A surface that mixes positive charges with greasy side chains poses a double problem: a binder has to cover the hydrophobic parts while leaving the arginines and lysines a partner or access to water. Such is this site on the ArnR1-like winged helix-turn-helix domain-containing protein of a Candidatus Bathyarchaeota archaeon, and the binder is a nanobody. Every structure and binding effect described here is computed, not measured.

The target sequence: MKRRRVDLNFAKIVLAELERYGPLGRTQLEKRALIKDGSRATRARFDGILQFLKEHGYVEKASAERRAPYRITGKGRRFLEAL

The starting nanobody: QVQLVESGGGLVQAGDSLTLSCAASGRISRILVMGWFRQHPGKEREFVASIFRRDGATYYADSVKGRFTISRDDVKNMVYLQMNSLKPEDTAVYYCAALLIRRSGGSMTLDVYWGQGTQVTVSS

Modelled complex:
Amino acid sequence: MKRRRVDLNFAKIVLAELERYGPLGRTQLEKRALIKDGSRATRARFDGILQFLKEHGYVEKASAERRAPYRITGKGRRFLEAL
Amino acid sequence: QVQLVESGGGLVQAGDSLTLSCAASGRISRILVMGWFRQHPGKEREFVASIFRRDGATYYADSVKGRFTISRDDVKNMVYLQMNSLKPEDTAVYYCAALLIRRSGGSMTLDVYWGQGTQVTVSS
Repeated sequence: MKRRRVDLNFAKIVLAELERYGPLGRTQLEKRALIKDGSRATRARFDGILQFLKEHGYVEKASAERRAPYRITGKGRRFLEAL
Repeated sequence: QVQLVESGGGLVQAGDSLTLSCAASGRISRILVMGWFRQHPGKEREFVASIFRRDGATYYADSVKGRFTISRDDVKNMVYLQMNSLKPEDTAVYYCAALLIRRSGGSMTLDVYWGQGTQVTVSS
């Protein structure tokens, strides 16, 4: 079966921002993560990482509202701890 | 480097139980977390249950809490999903997944390995 590669350095930054400052709206999360990354990650790279984190249950929307901010989940905290 | 083989899927009635198994082989010593995902027809794959290798911590999607149990046999390198009180909404292809960290030159990447999938169909 095909494997998927994920940039964990950037994923770690995104999770850490949510752990420390969350819940955060998408725009604020992206800004914070791009500043911290130092490699000047693109919107497309951020979108991919956020999709991975949501799909795997590490990040979730804080409410059912369309523009609800994102928060880290308990699983996400455990994953971050292992990085 | 890692091979995952699922088994145990099938056709059952609502309310029945079913156990899925996943055998892991290859370079399994670096597995960080194993789990189960499922894909409903026409939808994206979604997280079902995970178990972390280091401490055995388990996590479940809200839709399966209280009905599904993930467990593991470290000697046989097996991961199991016990599915109780099955509903038609649980109908999906279930995939075993293993997540491994690779570190190289300051870079850190996650390799996600998938099994072939096993069909679970729950009729009313």

Numbering is sequential along each chain rather than by an antibody scheme, and all mutations are in the nanobody. At the outset, its CDR3 loop pairs backbone to backbone with the target's Arg4, Val6, Leu8 and Asn9. CDR2 meets the target helix bearing Lys75, Arg78 and Phe79, while framework residues Phe37 and Phe47 rest on target His56. This design is the first running best.

The first step combines phenylalanine 52 to tyrosine, tyrosine 59 to arginine and tyrosine 113 to lysine, and the variant is predicted to bind far more weakly. No reliable complex emerges. The original rings lie against target Lys75 and Arg78 (positions 52 and 59) and Arg3 (position 113), so the added positive charges may be repelled, though no single mutation can be blamed.

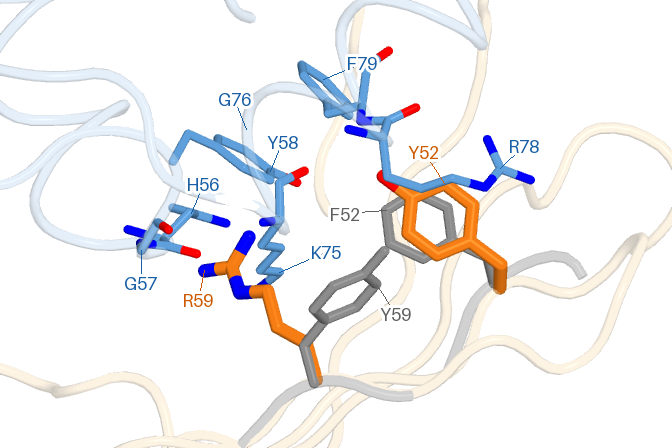
Tyrosine 59 to arginine and phenylalanine 52 to tyrosine are overlaid on the earlier pose near target Lys75, Arg78 and Phe79, with old side chains gray, new ones orange and target residues blue. The close-ups each come from a single predicted structure, whose polar contacts are dashed; the description keeps to bonds found in a majority of the models.

Mutating methionine 108 to isoleucine leaves predicted affinity about the same. The branched side chain still lies on target Leu8, keeps the backbone pairing there and also reaches Leu83. The nanobody's Ile101 meanwhile lets go of Leu83, so the exchange may simply even out. The starting design stays.

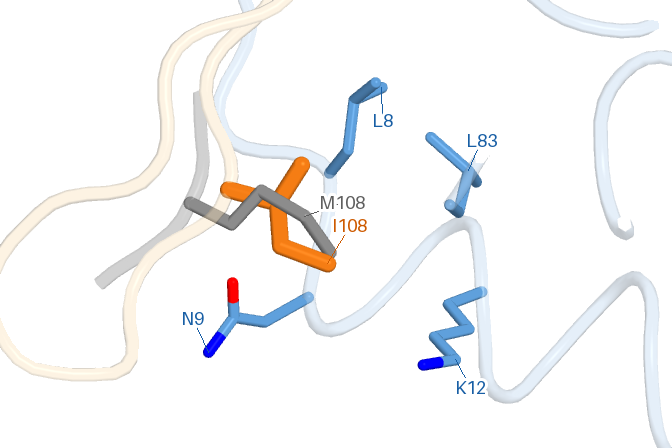
Methionine 108 to isoleucine is shown with target Leu8, Asn9 and Leu83.

With tyrosine 113 to tryptophan, the nanobody is expected to bind about as well as before. The larger ring stays against target Arg3 and extends to Met1, without evident benefit, and the mutation is not kept.

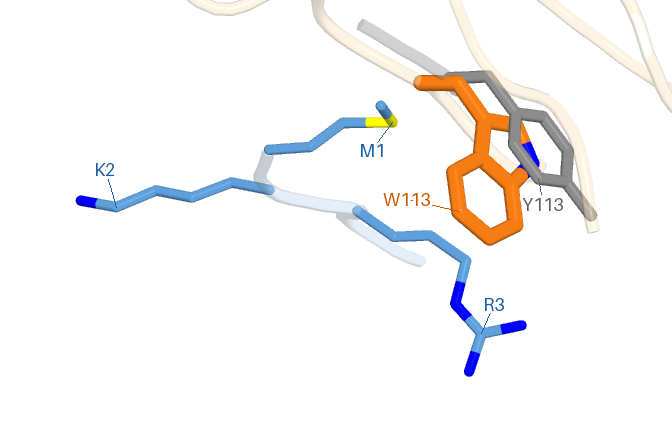
Tyrosine 113 to tryptophan appears beside target Met1, Lys2 and Arg3.

Next comes isoleucine 101 to valine, and predicted affinity increases. One carbon shorter, the side chain still touches target Leu8 but no longer Leu83. Target Arg3 also loses both an unfavorable neighbor, the nanobody's Arg102, and a salt bridge to its Asp111. These mixed changes do not clearly explain the gain. The Val101 design becomes the running best.

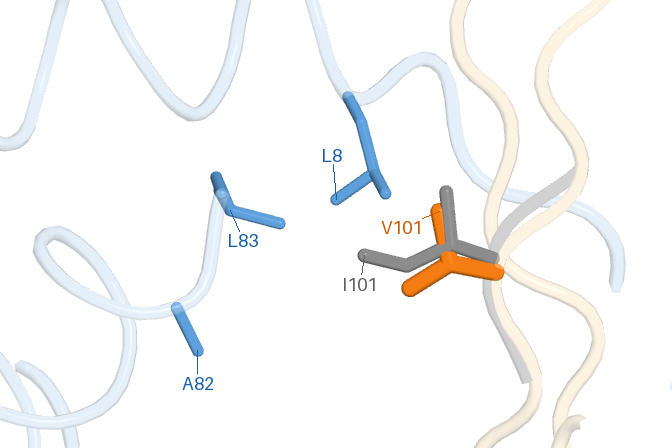
Isoleucine 101 to valine is shown near target Leu8, Ala82 and Leu83.

On this background, methionine 108 to isoleucine is expected to reduce affinity. Ile108 keeps target Leu8 and adds contact with Leu83 and a backbone hydrogen bond to Asn9, while the nanobody's Val101 comes off Leu8. The contacts alone do not account for the decline, and methionine stays.

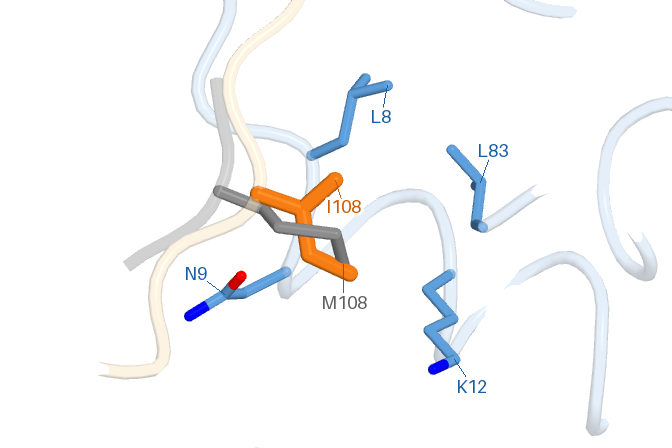
Methionine 108 to isoleucine is drawn among target Leu8, Asn9, Lys12 and Leu83.

A step joining tyrosine 59 to phenylalanine, threonine 109 to glutamine and valine 112 to isoleucine gives a design predicted to bind more tightly. Phe59 covers target Gly74, Lys75 and Arg78 just as tyrosine does, and position 109 still only grazes the target. Ile112 keeps its backbone bond to target Arg4 and its contact with His56, and now also presses against Arg4 and the target's own Phe52. That fuller packing is a plausible cause, although the mutation is not tested alone. All three enter the running best.

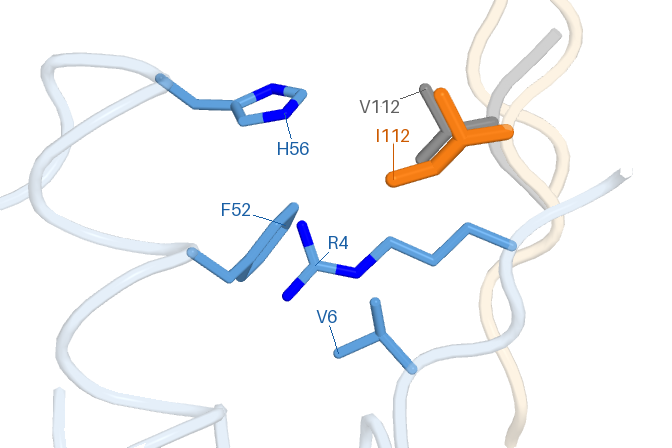
Valine 112 to isoleucine is shown with target Arg4, Val6, Phe52 and His56.

Together, aspartate 55 to lysine, arginine 103 to lysine and glycine 106 to tryptophan are expected to make a much weaker binder, and the variant cannot be placed with confidence. In the running best, Asp55 forms a salt bridge with target Arg78, Arg103 skims Ala82 and Leu83, and the Gly106 backbone bonds to Asn9. Reversing the charge could bring repulsion, and replacing flexible glycine could distort the loop. The set is dropped.

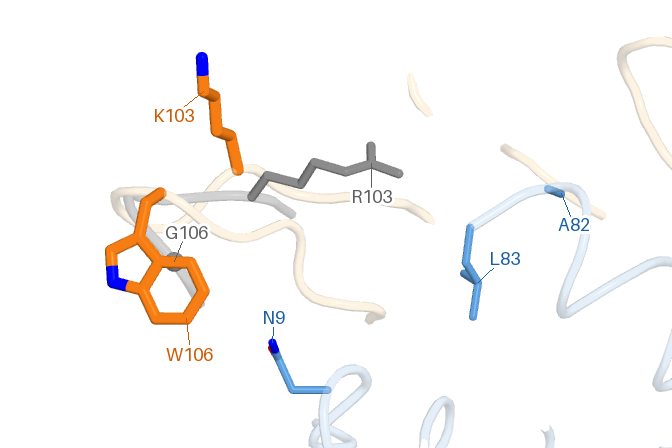
Glycine 106 to tryptophan and arginine 103 to lysine are overlaid on the earlier pose near target Asn9, Ala82 and Leu83.

With phenylalanine 59 to tyrosine, glutamine 109 to tyrosine and tyrosine 113 to glycine, predicted affinity decreases sharply. The arrangement of this complex is also uncertain. Tyrosine is accommodated at 59 in earlier designs, so suspicion falls on the new bulk at 109 or on glycine at 113, which removes the ring lying on target Arg3 and may loosen the backbone. None is carried forward.

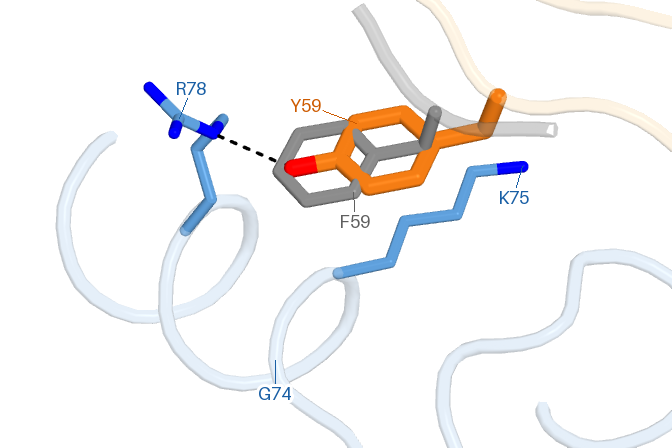
Phenylalanine 59 to tyrosine appears with target Gly74, Lys75 and Arg78.

Changing leucine 110 to alanine is expected to enhance affinity. Leucine contacts target Val6, Leu8, Phe52 and Phe79; alanine retains only the Leu8 contact and the backbone pairing with Val6. Its neighbors adjust, however: the nanobody's Leu99 moves from target His56 onto Phe52 and Phe79, and its Met108 settles against Asn9, although its Ser50 loses a hydrogen bond to Lys75. A small residue here may let the whole loop sit more comfortably. Ala110 joins the running best.

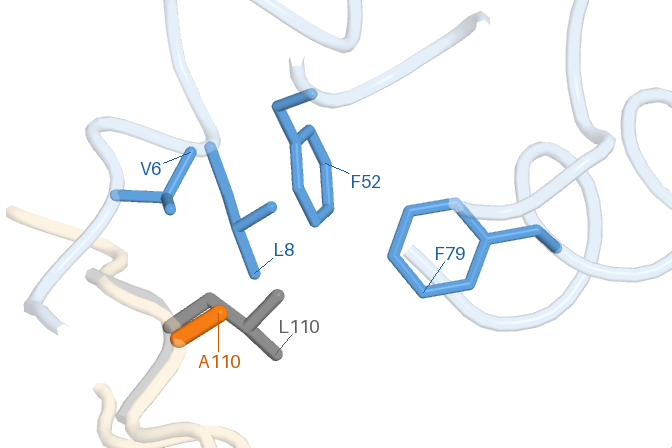
Leucine 110 to alanine is shown among target Val6, Leu8, Phe52 and Phe79.

The combination of serine 50 to arginine, phenylalanine 52 to leucine and aspartate 55 to asparagine is predicted to bind far more weakly, with no trustworthy pose. It puts a positive charge near target Lys75, removes the ring spanning Lys75, Arg78 and Phe79, and neutralizes the partner of Arg78. Any of these could hurt against so basic a helix, and all are discarded.

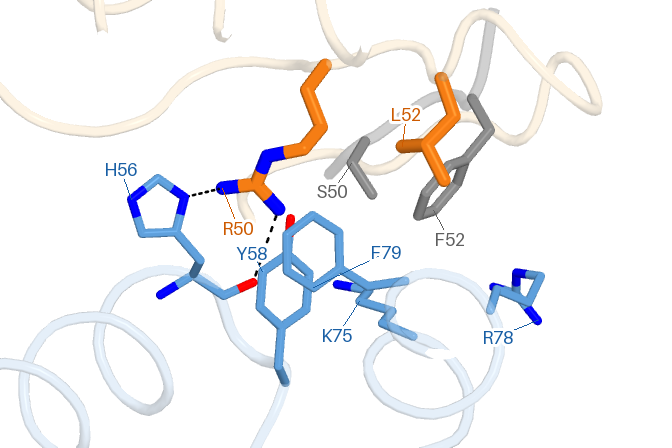
Phenylalanine 52 to leucine and serine 50 to arginine are drawn near target His56, Lys75, Arg78 and Phe79.

Taken alone, phenylalanine 59 to tyrosine makes little difference to predicted affinity. Either ring covers target Gly74, Lys75 and Arg78, so the hydroxyl seems unimportant. This suggests that the earlier combinations containing this swap, in either direction, owe their outcomes to their other mutations. Phe59 remains.

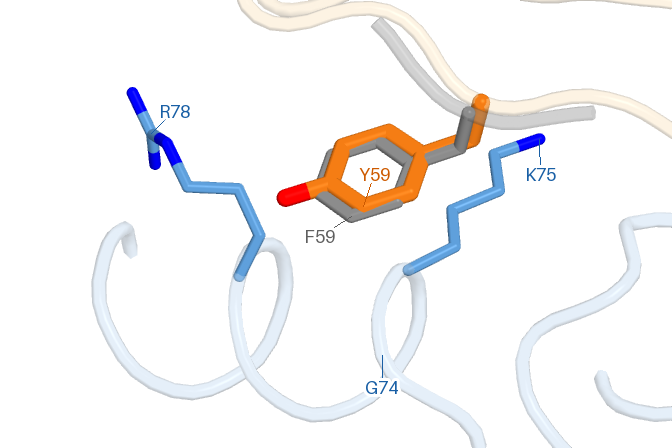
Phenylalanine 59 to tyrosine is shown against target Gly74, Lys75 and Arg78.

Methionine 108 to isoleucine, now alongside Ala110, is expected to leave affinity essentially unchanged. Isoleucine preserves the backbone bonds and the contact with target Leu8, but gives up methionine's packing against Asn9 and Leu83. The nanobody's Val101 again leaves Leu8, this time at no clear cost, so that loss is a poor explanation for the earlier decline. Met108 is retained.

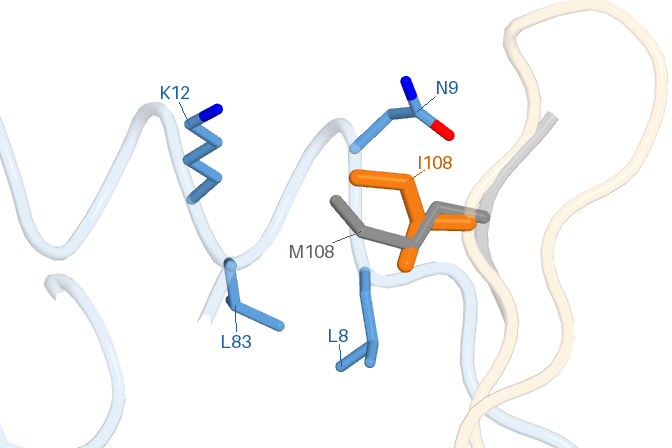
Methionine 108 to isoleucine appears beside target Leu8, Asn9 and Leu83.

After glutamine 109 to serine, predicted affinity holds steady. Glutamine only brushes target Arg5, Val6 and Leu8, whereas serine sits against Arg5. The new contact brings no apparent advantage, and the running best stands.

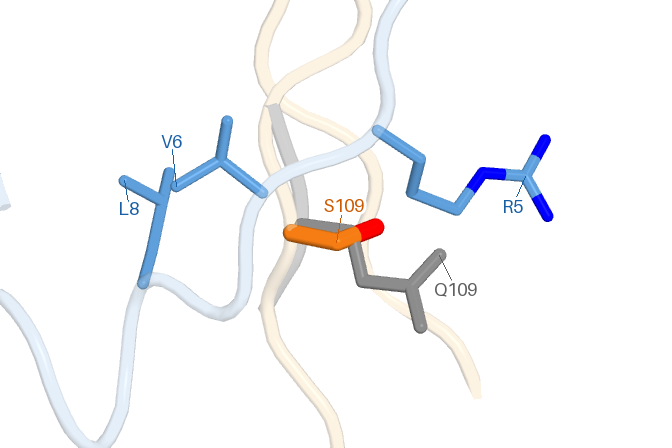
Glutamine 109 to serine is shown with target Arg5, Val6 and Leu8.

The arginine 53 to lysine variant is predicted to bind about as tightly as the running best. The charge is conserved and neither side chain makes lasting contact with the target, which fits a neutral result. Arginine stays.

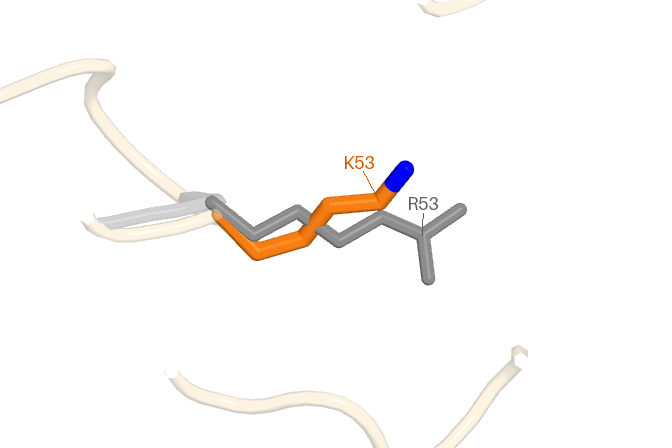
Arginine 53 to lysine is shown with no target residue close enough to draw.

Arginine 54 to serine has no appreciable effect on predicted affinity. An arginine at the fringe of target Arg78 gives way to a hydroxyl that hydrogen bonds to it. Such a bond may do little more than replace one with water, and the mutation is not adopted.

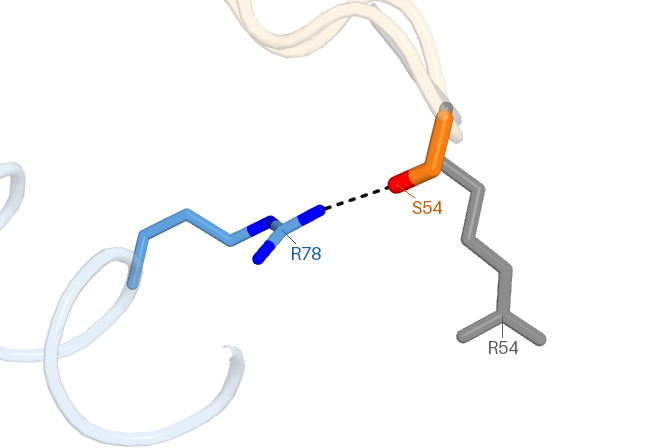
Arginine 54 to serine appears next to target Arg78.

Mutating alanine 110 to tyrosine is expected to reduce affinity greatly, and no dependable pose is found. Alanine lies against target Leu8 with its backbone paired to Val6, where a large ring probably cannot fit without disturbing the pairing. The order of preference, alanine over leucine over tyrosine, points to limited room. Ala110 stays.

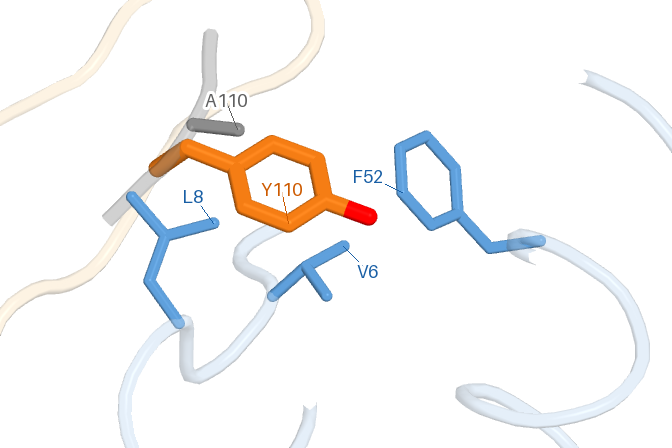
Alanine 110 to tyrosine is drawn with target Val6, Leu8 and Phe52.

A step with phenylalanine 52 to leucine, valine 101 to alanine and aspartate 111 to serine is expected to give a far weaker binder. Leu52 keeps target Arg78 but loses Lys75 and Phe79, Ala101 scarcely reaches Leu8, and Ser111 cannot form the salt bridge to Arg5. The nanobody's Leu32 also leaves Phe79 and Ala82, and its Phe47 leaves His56. New contacts elsewhere apparently fail to compensate for trimming several side chains at once, and the variant is set aside.

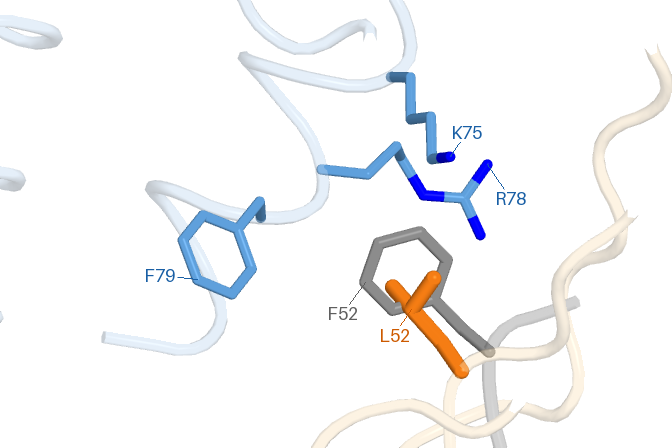
Phenylalanine 52 to leucine is shown against target Lys75, Arg78 and Phe79.

With phenylalanine 52 to tyrosine, aspartate 55 to glutamate and arginine 102 to aspartate, predicted affinity decreases. The charges look reasonable: Glu55 maintains the salt bridge to target Arg78, and Asp102 removes a positive charge near Arg5. Yet Tyr52 loses target Lys75 and Phe79, while the nanobody's Phe47, Phe59 and Gly106 part from His56, Gly74 and Asn9, respectively. The added hydroxyl or the longer acid may shift the binder. The running best is unchanged.

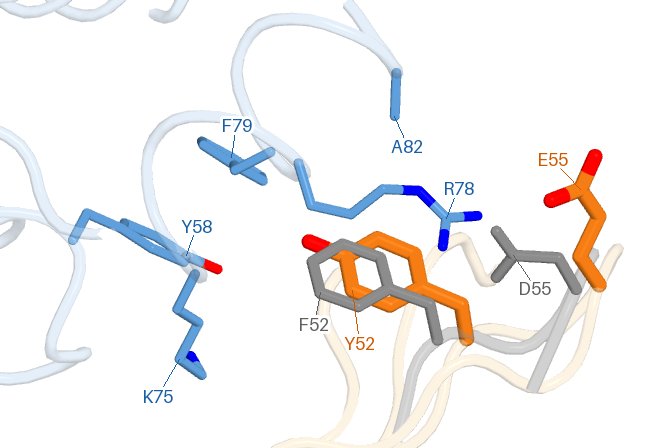
Phenylalanine 52 to tyrosine and aspartate 55 to glutamate appear near target Lys75, Arg78 and Phe79.

Serine 50 to asparagine yields a design predicted to bind much more weakly. Serine makes only glancing contact with target Lys75; asparagine presses on it, and the nanobody's Phe47 loses His56. The larger side chain may wedge this part of the interface apart, so serine is kept.

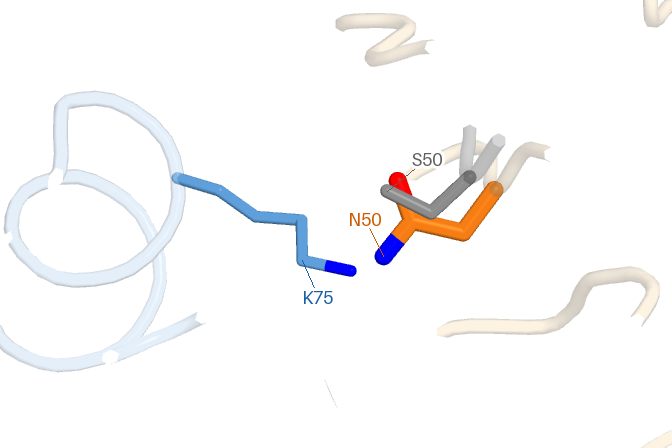
Serine 50 to asparagine is shown beside target Lys75.

The best design overall carries tyrosine 59 to phenylalanine, isoleucine 101 to valine, threonine 109 to glutamine, leucine 110 to alanine and valine 112 to isoleucine. It is predicted to bind far more tightly than the starting nanobody, and its interface is modelled with confidence.

Its sequence: QVQLVESGGGLVQAGDSLTLSCAASGRISRILVMGWFRQHPGKEREFVASIFRRDGATFYADSVKGRFTISRDDVKNMVYLQMNSLKPEDTAVYYCAALLVRRSGGSMQADIYWGQGTQVTVSS

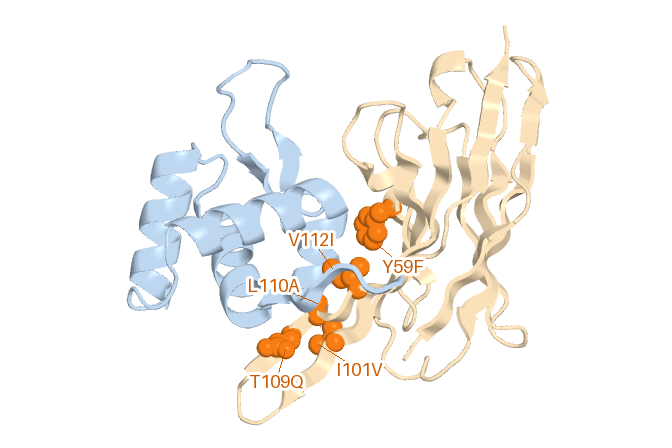
The whole final complex shows the target in pale blue and the nanobody in pale orange, with side chains that differ from the start as orange spheres.

Against this target, the predictions favor a CDR3 whose backbone pairs with target Leu8 and Val6 through positions 108 and 110, surrounded by carefully sized hydrophobic residues. That means alanine at 110, valine at 101 and methionine at 108 around target Leu8, with Leu99 on target Phe52 and Phe79 and, probably, isoleucine at 112 against Phe52 and His56. Along the basic helix they favor phenylalanine at nanobody position 52, either phenylalanine or tyrosine at 59, and a small serine at 50. The best design also keeps acids at 55 and 111, facing target Arg78 and Arg5, an aromatic ring at 113, Leu32 on target Phe79, and the framework's Phe37 and Phe47 on target His56. Nanobody positions 53, 54 and 109 tolerate the single mutations tried.

The clearest thing to avoid, by these predictions, is extra bulk at nanobody positions 50 and 110. With less certainty, because the mutations come in groups, they also argue against adding positive charge opposite target Lys75 and Arg78, replacing the nanobody's Phe52, or stripping away its salt bridges or the ring at 113.